Q: The target is the bacterial ribosome-associated toxin RatA, with this sequence: MTEIHRSAQVPYGAAQMYALVTDVASYPQFLPWCDNVEVLQESDAEVQARVSLAVGKLHQHFTTRNRLQPYDSVVMELVEGPFKHLTGFWKFQPLDAGCHVSLDMRFEFKNTLTRLALGGPFNKFANTLMDAFIQRAHDMYG

The starting minibinder is: SKKEQIEKIFEYYIKKGEELKKKYNTKEVKDNVQEYKILLSNLADKLEERLKDVTVEEAEKKMSEFFSYFKKAVETGNYTEFEKYVEELLKQ

A: All structures and outcomes here are computed predictions, and real binding may differ.

Q: What does S41A do to the binder?

A: S41, on helix 2, only grazes target K57 and L58. The mutant ranks lower than the starting design, which remains the parent. Alanine makes no steady contact, binder F10 leaves target K57, and binder E35 trades its hydrogen bond to target T114 for one to Q60. The serine may help seat the helix.

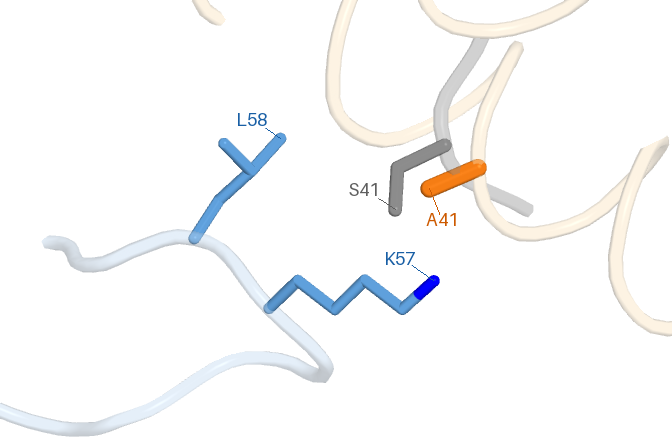
S41A beside target K57 and L58, with the old side chain gray, the new one orange and target residues blue. Each close-up shows one of several predicted models, with close polar atoms joined by dashes; the description keeps to bonds found in a majority of the models.

Q: What about L39F+S41E+E87Y?

A: Besides S41, this changes L39, which rests on target L116 and A117, and E87, which touches target L116 and forms a salt bridge with R115. It ranks far worse. The binder cannot be placed reliably, so contacts offer no explanation.

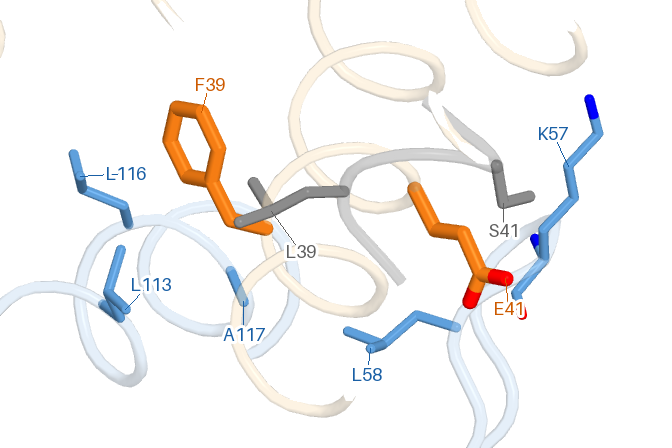
L39F and S41E, with target K57, L58, L116 and A117.

Q: How does F10D+A44Y+D45F fare?

A: All these positions face target K57: F10 packs against it, A44 brushes it and D45 pairs with its charge. The mutant is predicted to bind much more weakly, with no dependable placement. New aromatic rings might crowd the lysine's loop, but no mutation can be singled out.

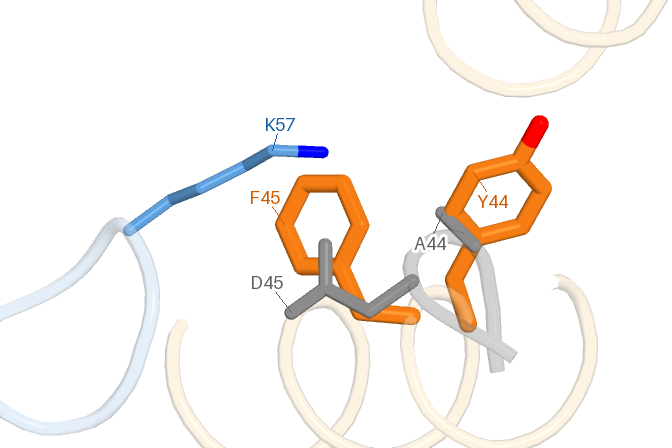
D45F and A44Y near target K57, with the mutant laid onto the parent's pose.

Q: And L90K?

A: L90, on helix 4, lies against target L116. This one ranks worse. Lysine keeps that contact and hydrogen bonds to the leucine's backbone, but binder E35 loses its bond to target T114, and binder E87 its salt bridge to target R115. Those losses may outweigh the gain in this parent.

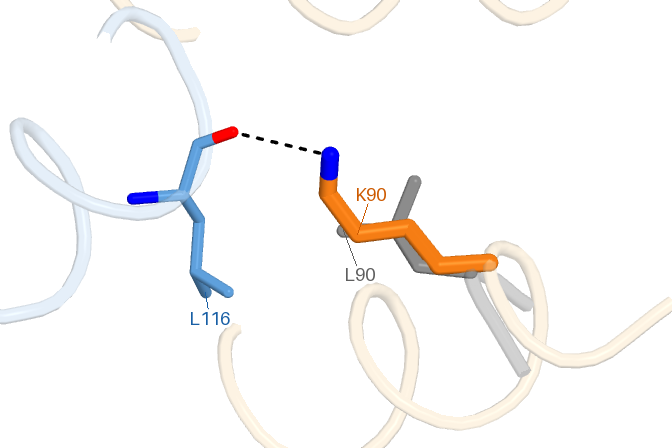
L90K next to target L116.

Q: What happens with I38R?

A: I38 sits on helix 2 among target V55, L58 and A117. With arginine, the design ranks lower, and its position on the target becomes uncertain. A long, charged side chain probably suits this nonpolar patch poorly.

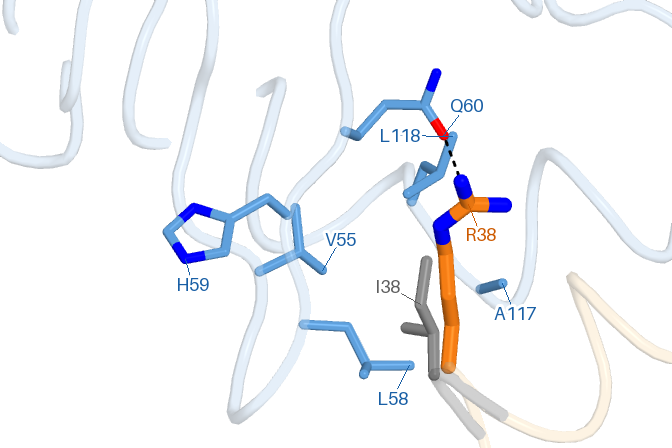
I38R among target V55, L58, A117 and L118.

Q: What comes of N32F+K37E+E87Y?

A: N32 touches target L113, K37 skims target L58, and E87 meets target R115 and L116. Binding is predicted to be much weaker. No trustworthy arrangement emerges, leaving the cause open.

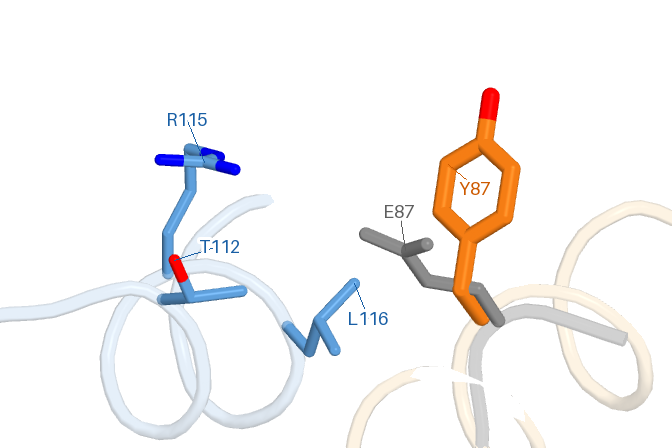
E87Y with target T112, R115 and L116.

Q: How about D31I+L39W+S41L?

A: D31 forms a salt bridge with target K110, L39 covers target L116 and A117, and S41 lies near target K57 and L58. The combination ranks far lower and has no reliable docked position. Lost charge pairing and added bulk are both plausible causes.

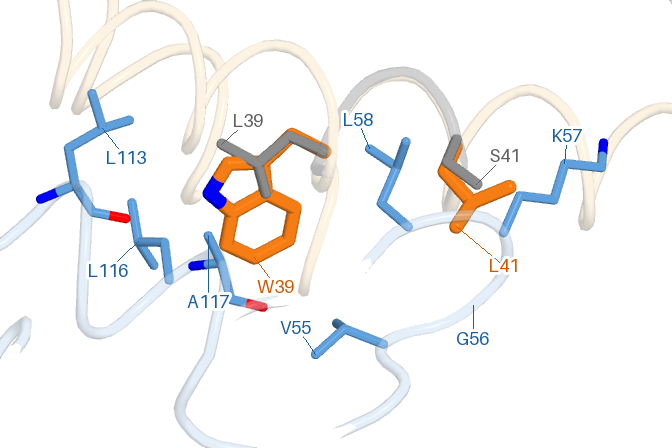
S41L and L39W overlaid on the parent's pose, with target K57, L58, L116 and A117.

Q: What does E48W change?

A: E48, on helix 2, makes a salt bridge with target K57. The mutant is predicted to bind more weakly. Tryptophan packs against the lysine, but binder D45 loses its own salt bridge there and binder F10 loses contact. Target K57 seems better served by an acid here than by a large ring.

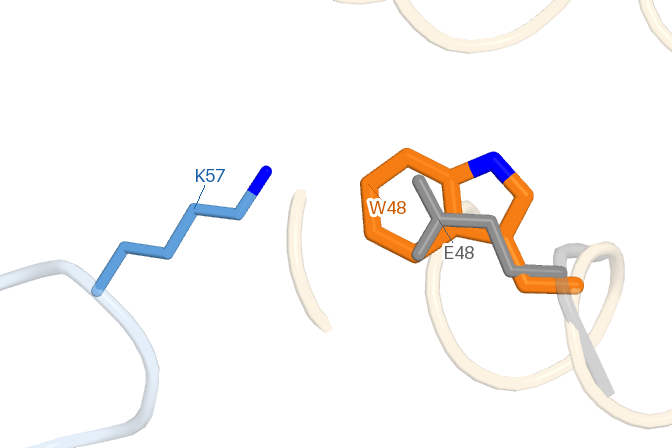
E48W beside target K57.

Q: And F82W+V86M+E87Q, all on helix 4?

A: F82 contacts target L113, V86 and E87 contact target L116, and E87 also pairs with target R115. This mutant ranks far worse. Larger side chains might disturb the fit, but the modelled complex is too uncertain to show it.

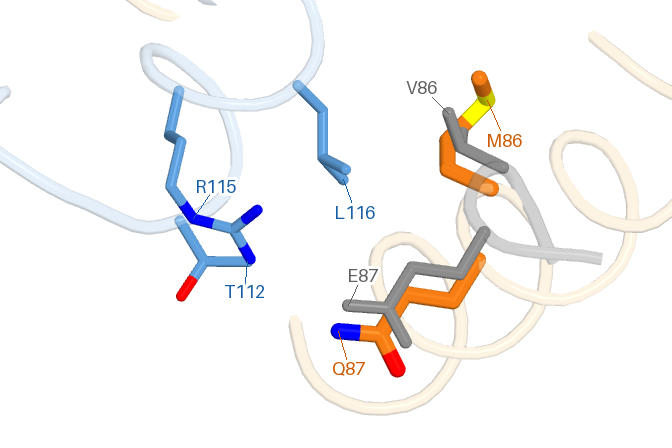
E87Q and V86M superimposed on the parent's pose, near target T112, R115 and L116.

Q: What is the effect of L39V?

A: L39 reaches both L116 and A117 on the target helix. Valine ranks lower. It touches only target A117, and although binder I38 picks up target L118, binder E87 loses its salt bridge to target R115. Leucine's extra reach is probably useful.

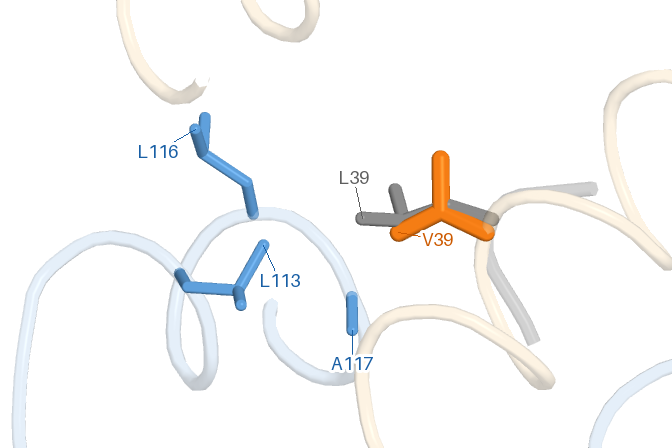
L39V facing target L113, L116 and A117.

Q: How does E35N do?

A: E35, on helix 2, lies against target L113, T114 and A117 and hydrogen bonds to that threonine. The mutant is predicted to bind much more tightly and becomes the parent. Asparagine keeps those contacts. Meanwhile binder Q34 gains a hydrogen bond to target Q60, binder I38 reaches target L118, and binder S41 settles against target K57, though binder E87 loses its bridge to target R115. A shorter, uncharged residue likely fits this largely nonpolar surface better.

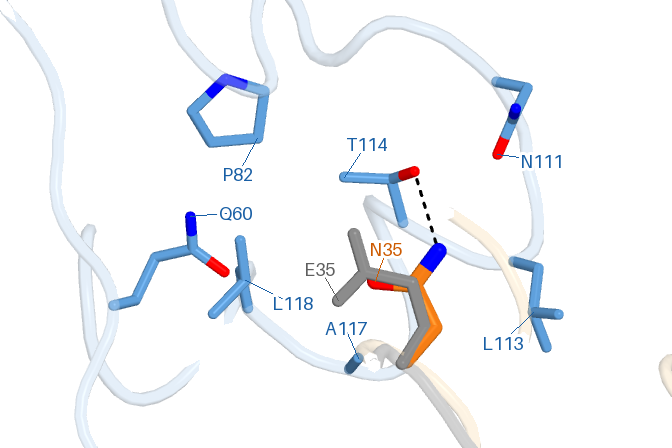
E35N with target Q60, L113, T114, A117 and L118.

Q: From that parent, what does K27P+N35A+L90K do?

A: K27 sits near the like charge of target K110, N35 has the contacts just described, and L90 touches target L116. The result ranks higher, so all three mutations pass into the new parent. P27 makes no steady contact, A35 keeps only target L113, and K90 touches target L116 and bonds to its backbone. Binder N32 adds a hydrogen bond to target N111, and binder S41 now presses on target L58. Relief of charge repulsion may help, but the credit cannot be divided, and L90K alone ranks lower in the starting design. The bond to target T114 appears dispensable.

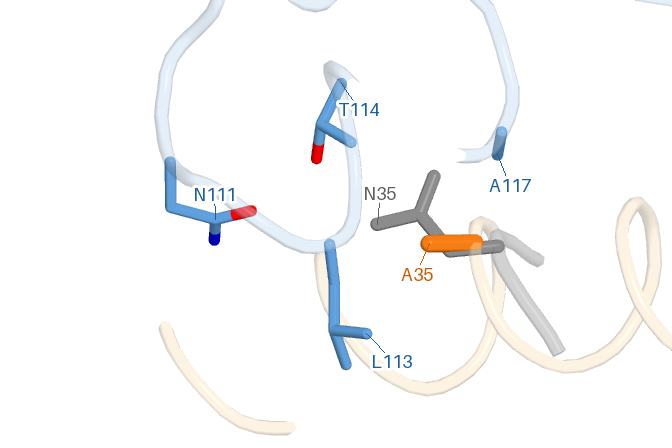
N35A with target N111, L113, T114 and A117.

Q: What about F10D+I38L+S41Y?

A: In this parent, F10 touches target K57, and I38 meets target L58, A117 and L118. S41 contacts target K57 and L58, bonding to the lysine's backbone. The mutant ranks far lower. L38 keeps the same partners, but D10 hardly reaches target K57 and Y41 touches it without the backbone bond. Binder E7 and D45 also lose their salt bridges to it, so disruption around that lysine is the likely cause.

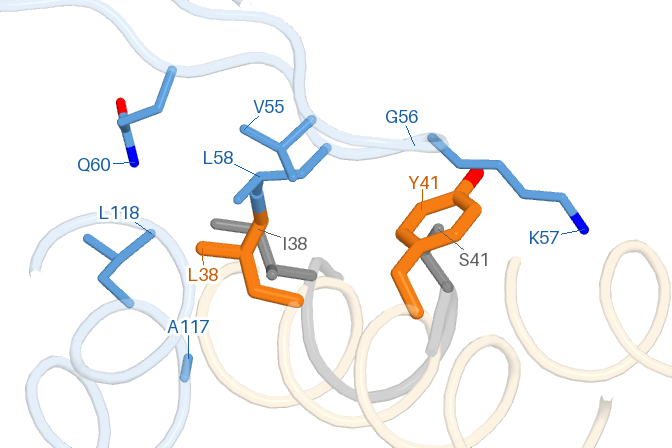
I38L and S41Y with target K57, L58, A117 and L118.

Q: Where does E7D+D31E+I38T land?

A: E7 pairs with target K57, D31 pairs with target K110, and I38 spans target L58, A117 and L118. It ranks worse than the parent. The swapped acids keep their salt bridges, whereas T38 holds only target A117. Binder F10 gains target L58, but binder Q34 loses its bond to target Q60, and binder K3 comes near the like charge of target K57. Reduced nonpolar packing at position 38 is a plausible reason, though it is not isolated.

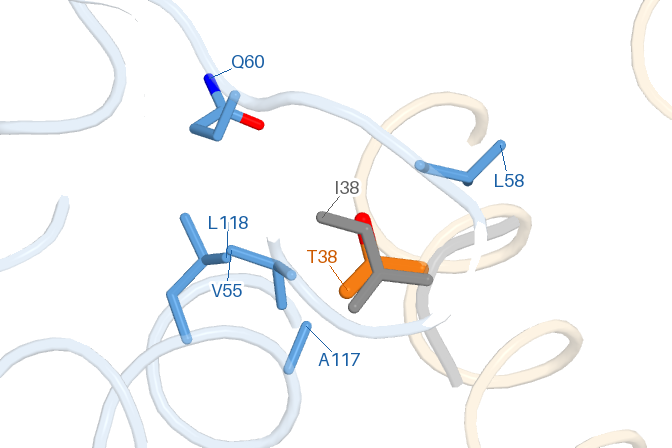
I38T amid target V55, L58, Q60, A117 and L118.

Q: And N32M+F70W+E83Q?

A: N32 bonds to target N111 and touches target L113, which F70 on helix 3 just brushes. E83 lies across target T112, L113 and L116. Predicted binding is much weaker. M32 touches target N111 and L113 without the hydrogen bond, W70 has no lasting contact, and Q83 retains only target T112. The missing bond or the tryptophan's bulk could be responsible.

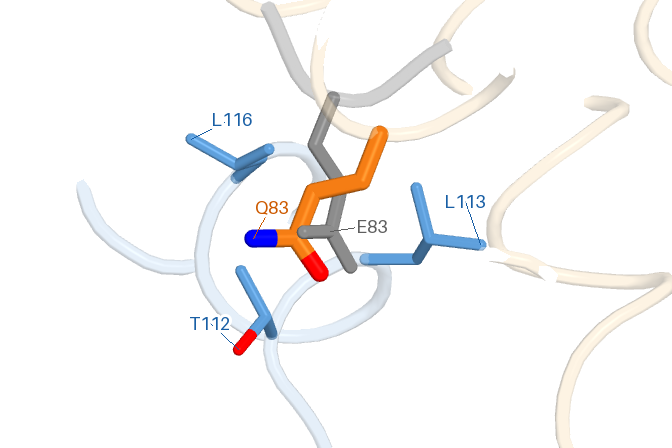
E83Q beside target T112, L113 and L116.

Q: What does E83I do by itself?

A: It replaces that same glutamate against target T112, L113 and L116. The ranking is essentially unchanged, and the parent is kept. Isoleucine touches only target T112, as glutamine does. The other contacts here therefore seem to matter little, hinting that the previous mutant suffers more from N32M or F70W.

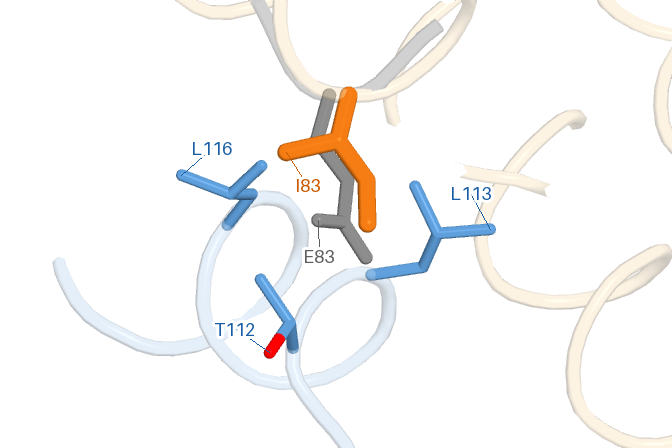
E83I beside target T112, L113 and L116.

Q: How does I38Y+A44R+D45W turn out?

A: I38 packs against target L58, A117 and L118, while A44 grazes target K57 and D45 forms a salt bridge with it. The mutant is predicted to bind far more weakly. Y38 hydrogen bonds to target Q60 and the backbone of target H59, but leaves target A117. R44 puts positive charge near target K57, and W45 makes no steady contact. Binder F10 loses its packing, and binder Q34 and S41 their hydrogen bonds. The tyrosine's new bonds apparently cannot offset the losses around the lysine.

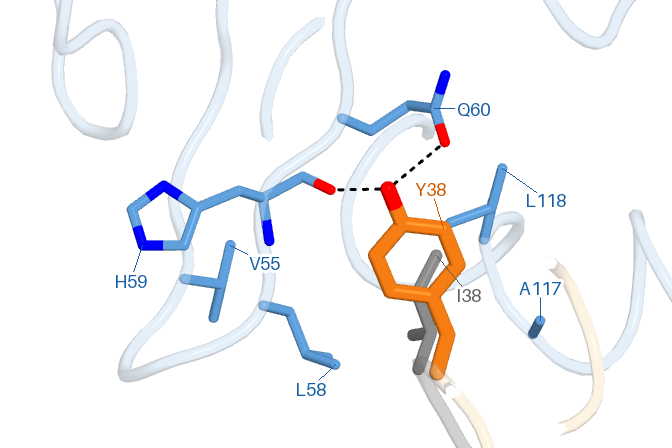
I38Y with target L58, H59, Q60, A117 and L118.

Q: Which design is best overall?

A: The one carrying K27P+E35A+L90K, reached by way of E35N. It ranks far higher than the start, and its interface is predicted with confidence.

Its sequence is: SKKEQIEKIFEYYIKKGEELKKKYNTPEVKDNVQAYKILLSNLADKLEERLKDVTVEEAEKKMSEFFSYFKKAVETGNYTEFEKYVEELKKQ

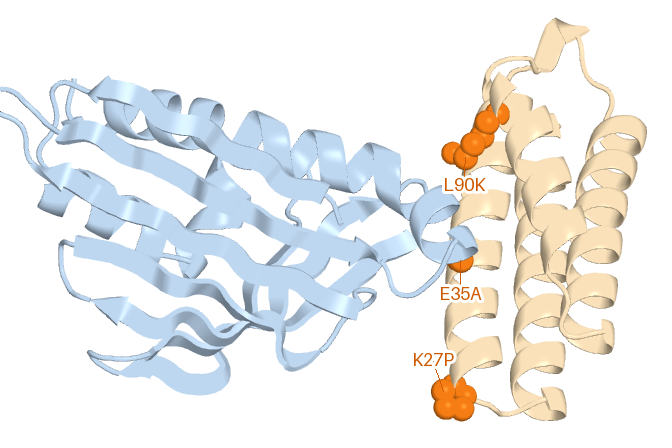
The final complex, with the target pale blue, the binder pale orange and side chains that differ from the start as orange spheres.

Q: What does this target want from a binder?

A: The predictions favor a compact, uncharged residue at binder position 35, facing target L113. Asparagine gives the clearest single gain, and alanine serves in the best design. They also favor nonpolar side chains with enough reach nearby: isoleucine at 38 against target L58, A117 and L118, and leucine at 39. On helix 4, binder Y79, F82 and V86 cover target L113 and L116, while position 83 tolerates isoleucine.

Around target K57, the favored arrangement has acids at binder positions 7, 45 and 48, phenylalanine at 10, and a small serine at 41 that bonds to the target backbone. Binder D31, N32 and Q34 add polar links to target K110, N111 and Q60, respectively.

The predictions disfavor glutamate at 35, arginine at 38, valine at 39, alanine at 41 and tryptophan at 48. Combined mutations also argue, less directly, against adding bulk across the interface or placing positive charge beside target K57.